# Single-residue mutations of a nanobody against a Roseibium immunity protein

## The two sequences and the starting interface

The target was immunity protein 8 of a polymorphic toxin system from Roseibium, possibly a single domain of the full protein. Proteins of this class protect bacteria from toxins made by their own kind. The binder was a nanobody of 120 residues. Both chains are numbered sequentially from their first residue, so nanobody positions do not follow an antibody numbering scheme.

Target sequence: MTGKLYVVRWEFSYAGNGFQPIFDIREIPPADDLTMLARLTINDTGKFYGDDFGITILCGRDRYNVRQSGKQKASWKFIKCERFDPDEVEAQILALVDRCASDRFEQWMDCLRKHFNWEYEGMKPAPY

Starting nanobody sequence: QVQLQESGGGLVQAGGSLRLSCAASGSIFTPDVMGWYRQAPGKQRELVAHSFLGDITNYADSVKGRFTISRDNAKNTVYLQMNSLKPEDTAVYYCNAKEYRNQFLKYNYWGQGTQVTVSS

This is the structural model for those sequences.
């Protein structure tokens, strides 16, 4: 590997609890159907800072019940699962992050923005 | 500014039905999540039902099979059909709407609440 990426903070919120923040995926009950938003802080230093990246997890029937308002949400990124297994979902997220590993900032940032929704996506830099 | 206005609450006998409505007014937007919470005296506010992206619905276990959430996108209104009401359903019911940007919560709006009272 030519570099390493670290997920230094995990935040989840799922539909079943009204999208209240949870910081350990294993606190989310096992379920056949699940809608969950994940917010990851990722960097190449392992220090406790960095940009946030989002992805939505849809398991079971929720994979098919999402309104095809994807025209308005075309930029959203999804992981689809047959059923919710917290260990498998965490492993899938980490695998996506690890695939983006590079010792060049531009390369790993561009890769992360393909697989996740960057918090500043589409925003202009602040004036001055 | 967005305002949420609930209606349809009231007093009903056990076994009866009510239909709550919540209309969004103000800025034009299509919330990603709309739904209902309730709070009984001396208890924490709890989720009753909501929909995500208009299609994915979730219900508290205590109301499954009795309550149905639905939405009229043309009127920007969410409904809660409450059937087979029990005294333990007595609470103030609050409409909630959430809007996300880049999959991050941007806005979280609450209505002022409507009282539902179920007599035995």

All structures and outcomes here were computed, not measured: each change in binding was read from how a structure prediction model judged the variant's interface. Every mutation was made on the working design, the best version so far, and was kept only if the prediction improved.

In the starting model, the nanobody covered a site built from target strands and loops, with a small helical contribution. Its second binding loop (CDR2) supplied His50, Phe52, Leu53, Asp55, Ile56 and Asn58. Phe52 lay among target Phe19, Thr35, Leu37 and Trp76, Leu53 lay against Lys73 and Trp76, and His50 and Asn58 met the loop around Ala15. Asp55 and Ile56 reached the region of Asp62 to Arg67. From the third loop (CDR3), Tyr100 contacted Leu37 and Trp76, Asn102 hydrogen-bonded to the backbone of Glu119 and Glu121, Gln103 sat near Trp76 and Asn117, and Phe104 covered Arg39, Asp52, Phe53, Gly54 and Glu119. In CDR1, Val33 touched Phe19 and Asp32 formed a salt bridge with Lys73. Framework Tyr37 hydrogen-bonded to the backbone of Gly18.

## Phenylalanine 52 to tyrosine

As a result of mutating phenylalanine 52 to tyrosine, predicted affinity toward the target was largely lost, and the working design stayed as it was. Phe52, in CDR2, had packed against target Phe19, Thr35, Leu37 and Trp76. For Tyr52 the model found no binding arrangement it trusted. Tyrosine differs only by a hydroxyl group, so the likely problem was a polar group placed in mostly nonpolar surroundings.

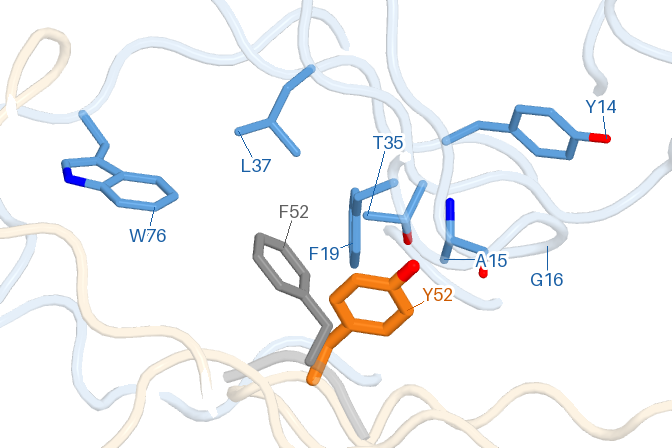
Phenylalanine 52 to tyrosine, with the old side chain in gray, the new one in orange and target residues including Phe19, Thr35, Leu37 and Trp76 in blue, the mutant being laid onto the earlier design's pose. Here and below, any dashes link polar atoms that lie close in one sampled model; a bond that most other predictions lack is treated as absent in the text.

## Asparagine 58 to arginine

By the model's reckoning, the asparagine 58 to arginine mutant was a far weaker binder than the working design, which was retained. Asn58, near the end of CDR2, had made one modest contact, with target Ala15. Arg58 left the complex without a reliable predicted pose. A long, charged side chain probably suited this small, nonpolar neighbor poorly.

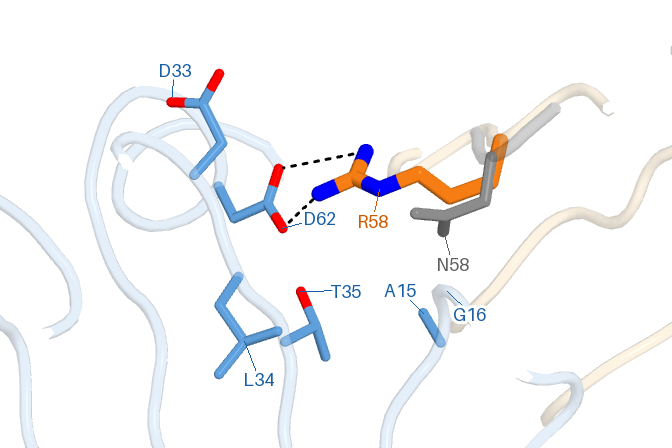
Asparagine 58 to arginine, shown with target residues Ala15, Gly16, Asp33, Leu34, Thr35 and Asp62.

## Phenylalanine 52 to tryptophan

The predicted affinity of the phenylalanine 52 to tryptophan mutant decreased, though less severely than with tyrosine, and Phe52 remained. The original ring had been surrounded by target Phe19, Thr35, Leu37 and Trp76, and the model could not place the tryptophan version with confidence. Tryptophan is aromatic but larger, so a plausible reading is that the space around Phe52 had little room to spare.

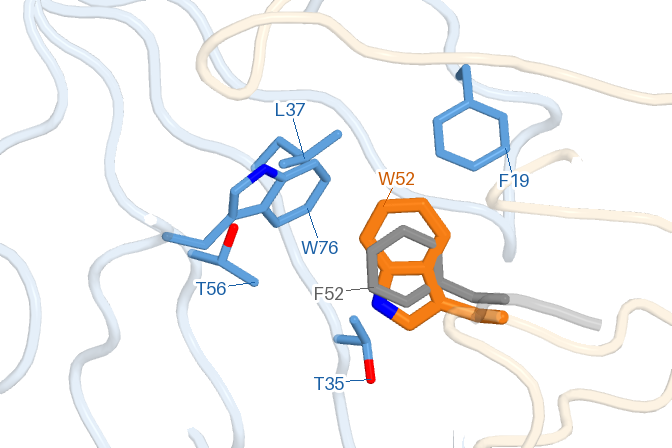
Phenylalanine 52 to tryptophan, shown with target residues Phe19, Thr35, Leu37, Thr56 and Trp76.

## Histidine 50 to arginine

All told, the histidine 50 to arginine mutant was predicted to bind the target more weakly, and the mutation was dropped. His50, at the start of CDR2, had hydrogen-bonded to the backbone of target Ala15 while also contacting Ala15 and Phe19. With Arg50, no dependable pose emerged. The greater length and full positive charge of arginine may have been hard to accommodate beside these two nonpolar residues.

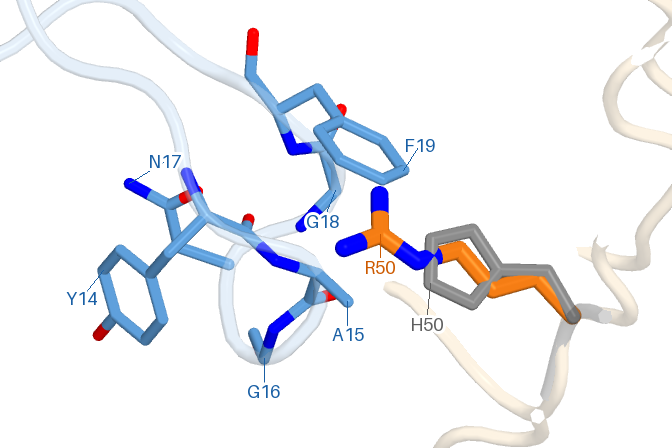
Histidine 50 to arginine, laid onto the earlier design's pose, with target residues Tyr14, Ala15, Gly16, Asn17, Gly18 and Phe19.

## Leucine 53 to proline

As a result of mutating leucine 53 to proline, predicted affinity toward the target was largely lost, and leucine was kept. Leu53, in CDR2, had rested on target Lys73 and Trp76. The proline mutant gave no pose in which the model had confidence. Proline is smaller and stiffens the backbone, so both the lost nonpolar bulk and a disturbed loop are possible causes, which the contacts cannot separate.

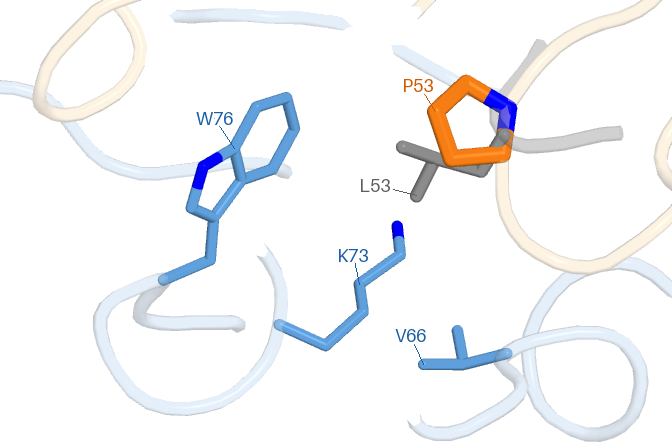
Leucine 53 to proline, shown with target residues Val66, Lys73 and Trp76.

## Phenylalanine 104 to aspartate

By the model's reckoning, the phenylalanine 104 to aspartate mutant was a far weaker binder than the working design, which did not change. Phe104, in CDR3, had covered target Arg39, Asp52, Phe53, Gly54 and Glu119. Asp104 had no trustworthy placement. The mutation removed a broad aromatic ring and put a negative charge close to two target acids, Asp52 and Glu119, which probably outweighed any attraction to Arg39.

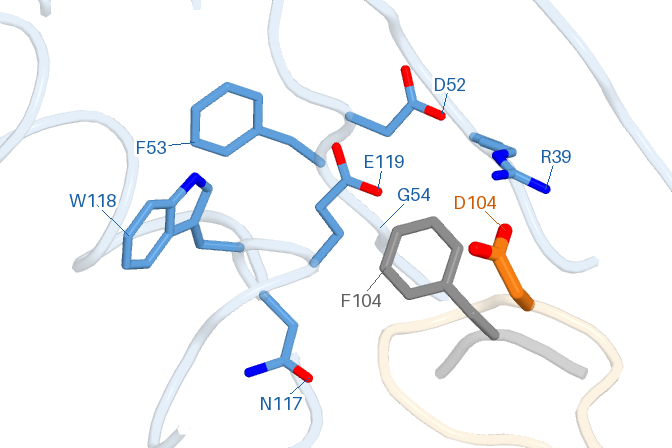
Phenylalanine 104 to aspartate, laid onto the earlier design's pose, with target residues Arg39, Asp52, Phe53, Gly54, Asn117, Trp118 and Glu119.

## Leucine 53 to aspartate

The predicted affinity of the leucine 53 to aspartate mutant decreased greatly, and Leu53 stayed in place. Leucine had contacted both Lys73 and Trp76 of the target. An acid might have been expected to pair with Lys73, yet the model settled on no convincing pose. Losing the nonpolar side chain beside Trp76 was apparently the greater cost.

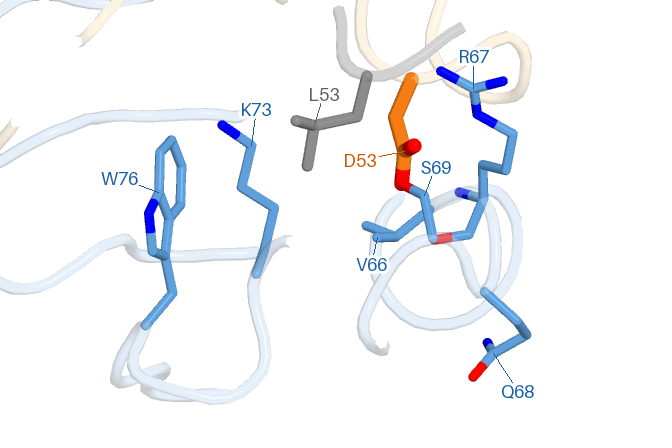
Leucine 53 to aspartate, laid onto the earlier design's pose, with target residues Val66, Arg67, Gln68, Ser69, Lys73 and Trp76.

## Tyrosine 100 to glutamine

All told, the tyrosine 100 to glutamine mutant was predicted to bind the target far more weakly, and it was not adopted. Tyr100, in CDR3, had lain against target Leu37 and Trp76. With Gln100, the complex could not be modelled confidently. Glutamine is polar and lacks a ring, which makes it a poor substitute beside two large nonpolar side chains.

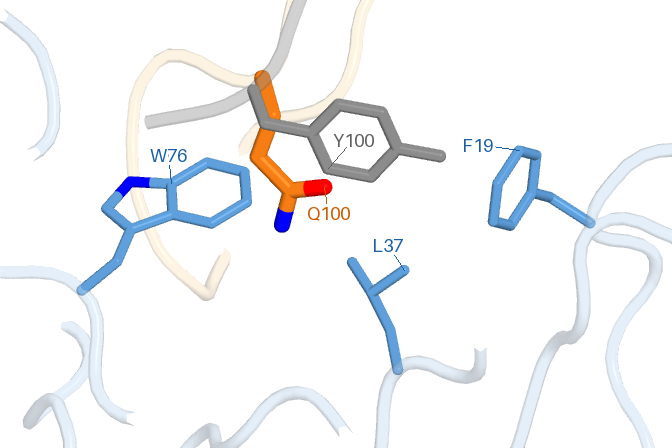
Tyrosine 100 to glutamine, laid onto the earlier design's pose, with target residues Phe19, Leu37 and Trp76.

## Glutamine 103 to valine

As a result of mutating glutamine 103 to valine, predicted affinity toward the target was gained, and Val103 entered the working design. In CDR3, Gln103 had contacted target Ile55, Trp76 and Asn117 and hydrogen-bonded to Thr56 and to the backbone of Lys77. Val103 gave up those hydrogen bonds but kept Trp76 and Asn117 and added Gly54. Nearby, Arg101 gained hydrogen bonds to the backbone of Glu119 and Glu121, while Asn102 exchanged the backbone of Glu119 for that of Trp118. A compact nonpolar side chain seems to have suited the surface by Trp76, perhaps helped by these neighboring shifts.

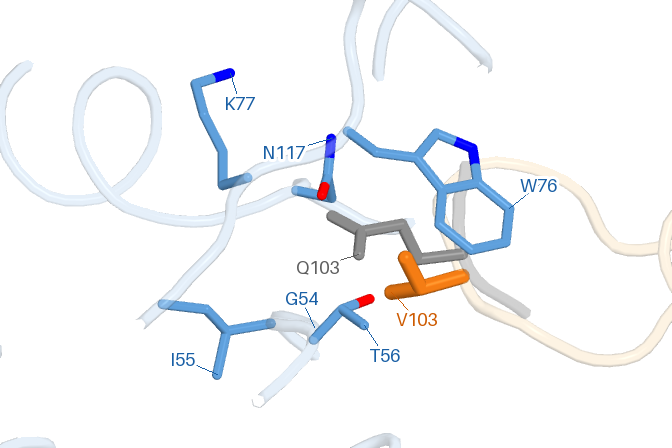
Glutamine 103 to valine, shown with target residues Gly54, Ile55, Thr56, Trp76, Lys77 and Asn117.

## Asparagine 58 to tryptophan

By the model's reckoning, the asparagine 58 to tryptophan mutant was a stronger binder than the working design, so Trp58 joined Val103. Asn58 had touched only target Ala15, whereas Trp58 reached both Ala15 and Gly16. His50 lost its own contact with Ala15. The broad, uncharged ring probably covered this small-residue surface better than asparagine had.

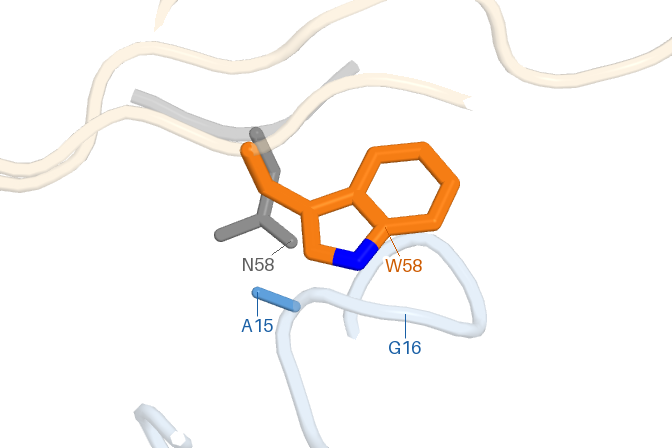
Asparagine 58 to tryptophan, shown with target residues Ala15 and Gly16.

## Tyrosine 100 to glutamine, second context

The predicted affinity of the tyrosine 100 to glutamine mutant decreased greatly when the mutation was repeated alongside Val103 and Trp58, and Tyr100 was again retained. The tyrosine still contacted target Leu37 and Trp76, and its backbone now hydrogen-bonded to Lys73. Glutamine once more left the model without a credible pose. The need for a nonpolar ring here apparently did not depend on the two changes made since.

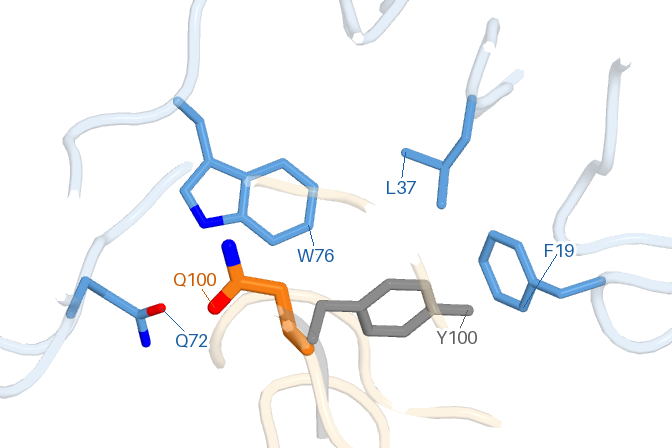
Tyrosine 100 to glutamine in the later working design, with target residues Phe19, Leu37, Gln72 and Trp76.

## Valine 103 to tryptophan

All told, the valine 103 to tryptophan mutant was predicted to bind the target more weakly, and valine was kept. Val103 had contacted target Gly54, Trp76 and Asn117. Trp103 held on to the last two but lost Gly54, as did neighboring Phe104, although His50 regained Ala15. The larger ring was probably too bulky for this spot.

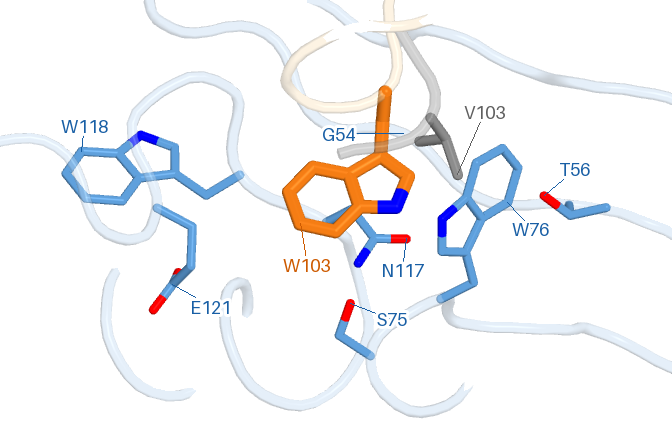
Valine 103 to tryptophan, shown with target residues Gly54, Thr56, Ser75, Trp76, Asn117, Trp118 and Glu121.

## Histidine 50 to asparagine

As a result of mutating histidine 50 to asparagine, predicted affinity toward the target was gained, and Asn50 was carried forward with Val103 and Trp58. In this context His50 had packed against target Gly18 and Phe19. Asn50 instead hydrogen-bonded to the backbone of Ala15, and Asp55 gained a contact with Asn65. A small, neutral, polar side chain seems to have fitted beside the Ala15 loop.

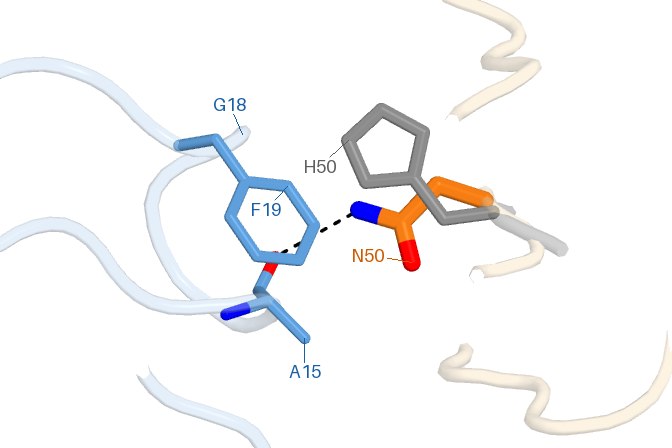
Histidine 50 to asparagine, shown with target residues Ala15, Gly18 and Phe19.

## Tyrosine 100 to threonine

By the model's reckoning, the tyrosine 100 to threonine mutant was a weaker binder than the working design, which was left unaltered. Tyr100 had contacted target Leu37 and Trp76, and Thr100 reached only Trp76. Arg101 lost its hydrogen bond to the backbone of Glu121, and Val103 lost Leu37. Leu105 gained contacts with Phe19 and Leu37, but these evidently did not compensate. Threonine was probably too small to replace the ring.

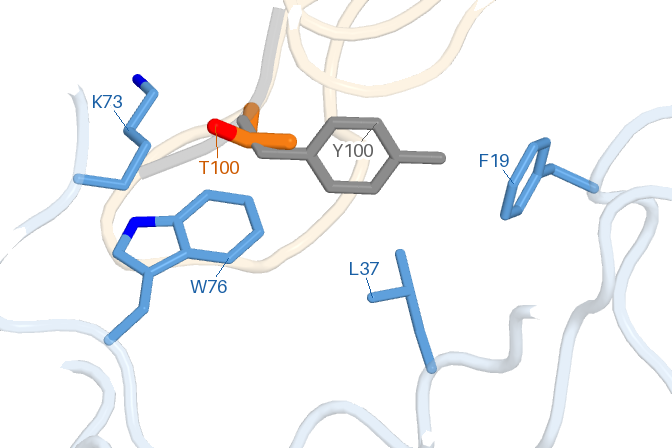
Tyrosine 100 to threonine, shown with target residues Phe19, Leu37, Lys73 and Trp76.

## Tryptophan 58 to histidine

The predicted affinity of the tryptophan 58 to histidine mutant was essentially maintained, and with no improvement Trp58 remained. Both side chains contacted target Ala15 and Gly16. Around them, Tyr37 gained a hydrogen bond to the backbone of Gly18 as Lys98 lost one, while Leu47 reached Gly18 and Asp55 reached Arg67. A smaller aromatic ring apparently served about as well here.

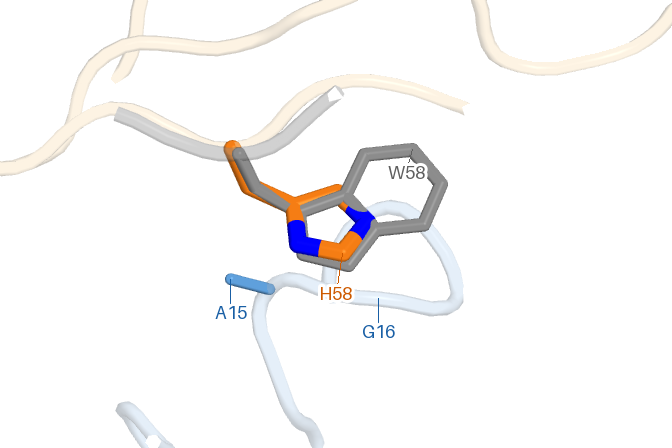
Tryptophan 58 to histidine, shown with target residues Ala15 and Gly16.

## Valine 103 to glutamine

All told, the valine 103 to glutamine mutant was predicted to bind the target about as well, and valine stayed. Val103 had packed against target Leu37, Gly54, Trp76 and Asn117. Gln103 gave up Leu37 and Gly54, contacted Ile55, and hydrogen-bonded to Thr56, Asn117 and the backbone of Thr56 and Lys77. Asp55 also formed a salt bridge with Arg67. Polar and nonpolar contacts seem to have balanced in this context, so valine's earlier advantage may have depended on the surrounding sequence.

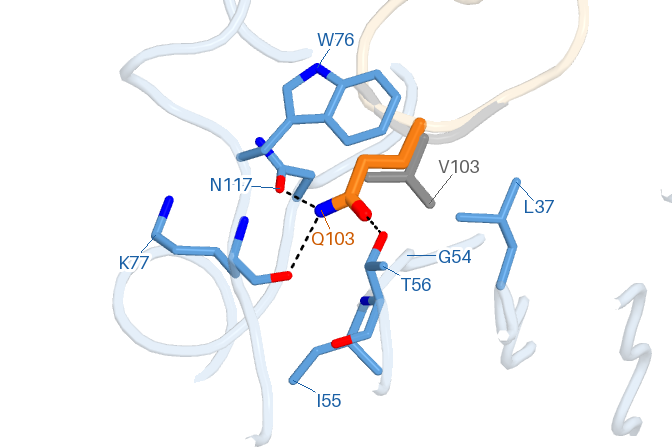
Valine 103 to glutamine, shown with target residues Leu37, Gly54, Ile55, Thr56, Trp76, Lys77 and Asn117.

## Tyrosine 100 to phenylalanine

As a result of mutating tyrosine 100 to phenylalanine, predicted affinity toward the target was neither clearly gained nor lost, and tyrosine was retained. Both rings contacted target Leu37 and Trp76. Leu53 gained Lys73 and Asp55 gained Arg67, without a noticeable benefit. The tyrosine hydroxyl therefore appears dispensable, whereas the ring does not.

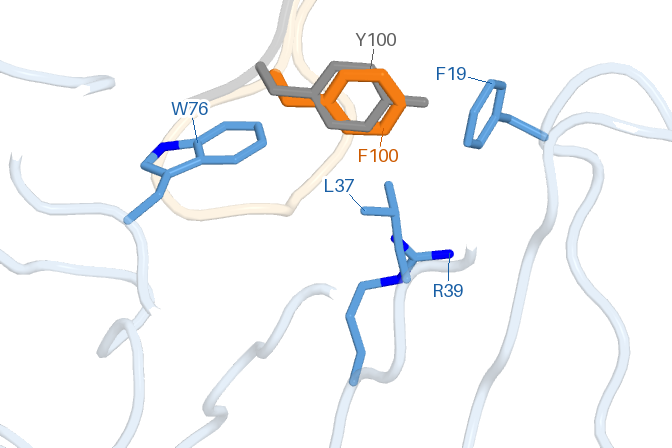
Tyrosine 100 to phenylalanine, shown with target residues Phe19, Leu37, Arg39 and Trp76.

## Phenylalanine 104 to tyrosine

By the model's reckoning, the phenylalanine 104 to tyrosine mutant was about as good a binder as the working design, and Phe104 was kept. Tyr104 still packed against target Arg39, Asp52 and Glu119 and added hydrogen bonds to Asp52 and Glu119. It lost Phe53 and Gly54, however, and Val103 lost Leu37. The new polar contacts probably offset the lost packing.

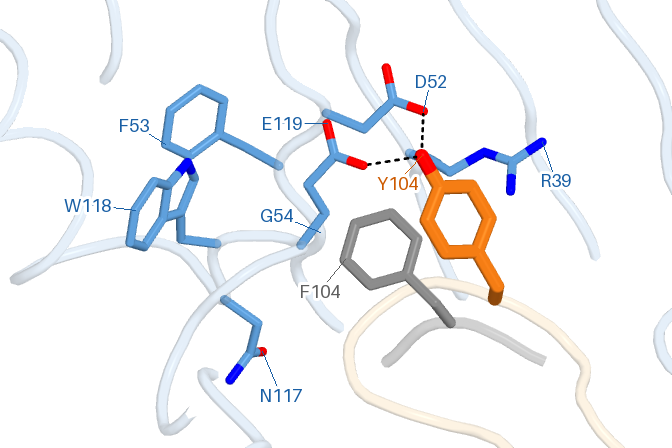
Phenylalanine 104 to tyrosine, shown with target residues Arg39, Asp52, Phe53, Gly54, Asn117, Trp118 and Glu119.

## The final design

The best design carried three mutations: histidine 50 to asparagine, asparagine 58 to tryptophan and glutamine 103 to valine. It was predicted to bind far more strongly than the starting nanobody, with a confidently modelled interface. Whether it binds in reality is unknown.

Final nanobody sequence: QVQLQESGGGLVQAGGSLRLSCAASGSIFTPDVMGWYRQAPGKQRELVANSFLGDITWYADSVKGRFTISRDNAKNTVYLQMNSLKPEDTAVYYCNAKEYRNVFLKYNYWGQGTQVTVSS

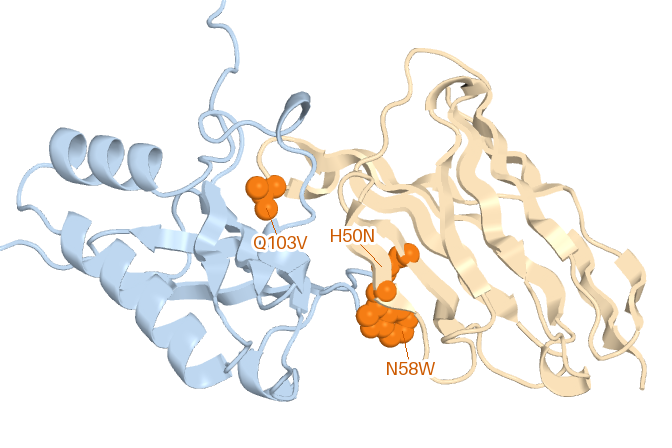
The whole final complex, with the target in pale blue, the nanobody in pale orange and the side chains that differ from the start as orange spheres.

## What this target wants from a binder

The predictions favored a nonpolar, largely aromatic core over target Phe19, Leu37 and Trp76. Position 52 was the most exacting: phenylalanine was preferred, and neither an added hydroxyl nor a larger ring was tolerated. Position 100 needed an aromatic ring, with tyrosine and phenylalanine equivalent, while glutamine and threonine both weakened the prediction. At position 53, leucine outperformed proline and aspartate, so a nonpolar side chain is the safer choice, although other nonpolar residues were not tried.

At position 104, beside Arg39, Asp52 and Glu119, phenylalanine and tyrosine performed alike, and an acid is best avoided. Position 103 favored a side chain of moderate size. Valine improved on glutamine in the starting design but only matched it later, and tryptophan was worse.

Around target Ala15 and Gly16, position 58 favored an uncharged aromatic side chain, with tryptophan and histidine about equal, and arginine did badly. Position 50 favored small, neutral asparagine over histidine, and arginine was again unfavorable, though the two replacements were tested in different versions of the design.

The final model also placed Val33 on Phe19, Ile56 on Asp62, Asn65 and Val66, and Arg101 and Asn102 at the backbone of Glu121. These positions were never mutated, so their importance is suggested only by their contacts. Overall, the predictions favor keeping the aromatic core intact, fitting side-chain size closely at positions 50, 52 and 103, and keeping charge away from the positions where it was tested and failed.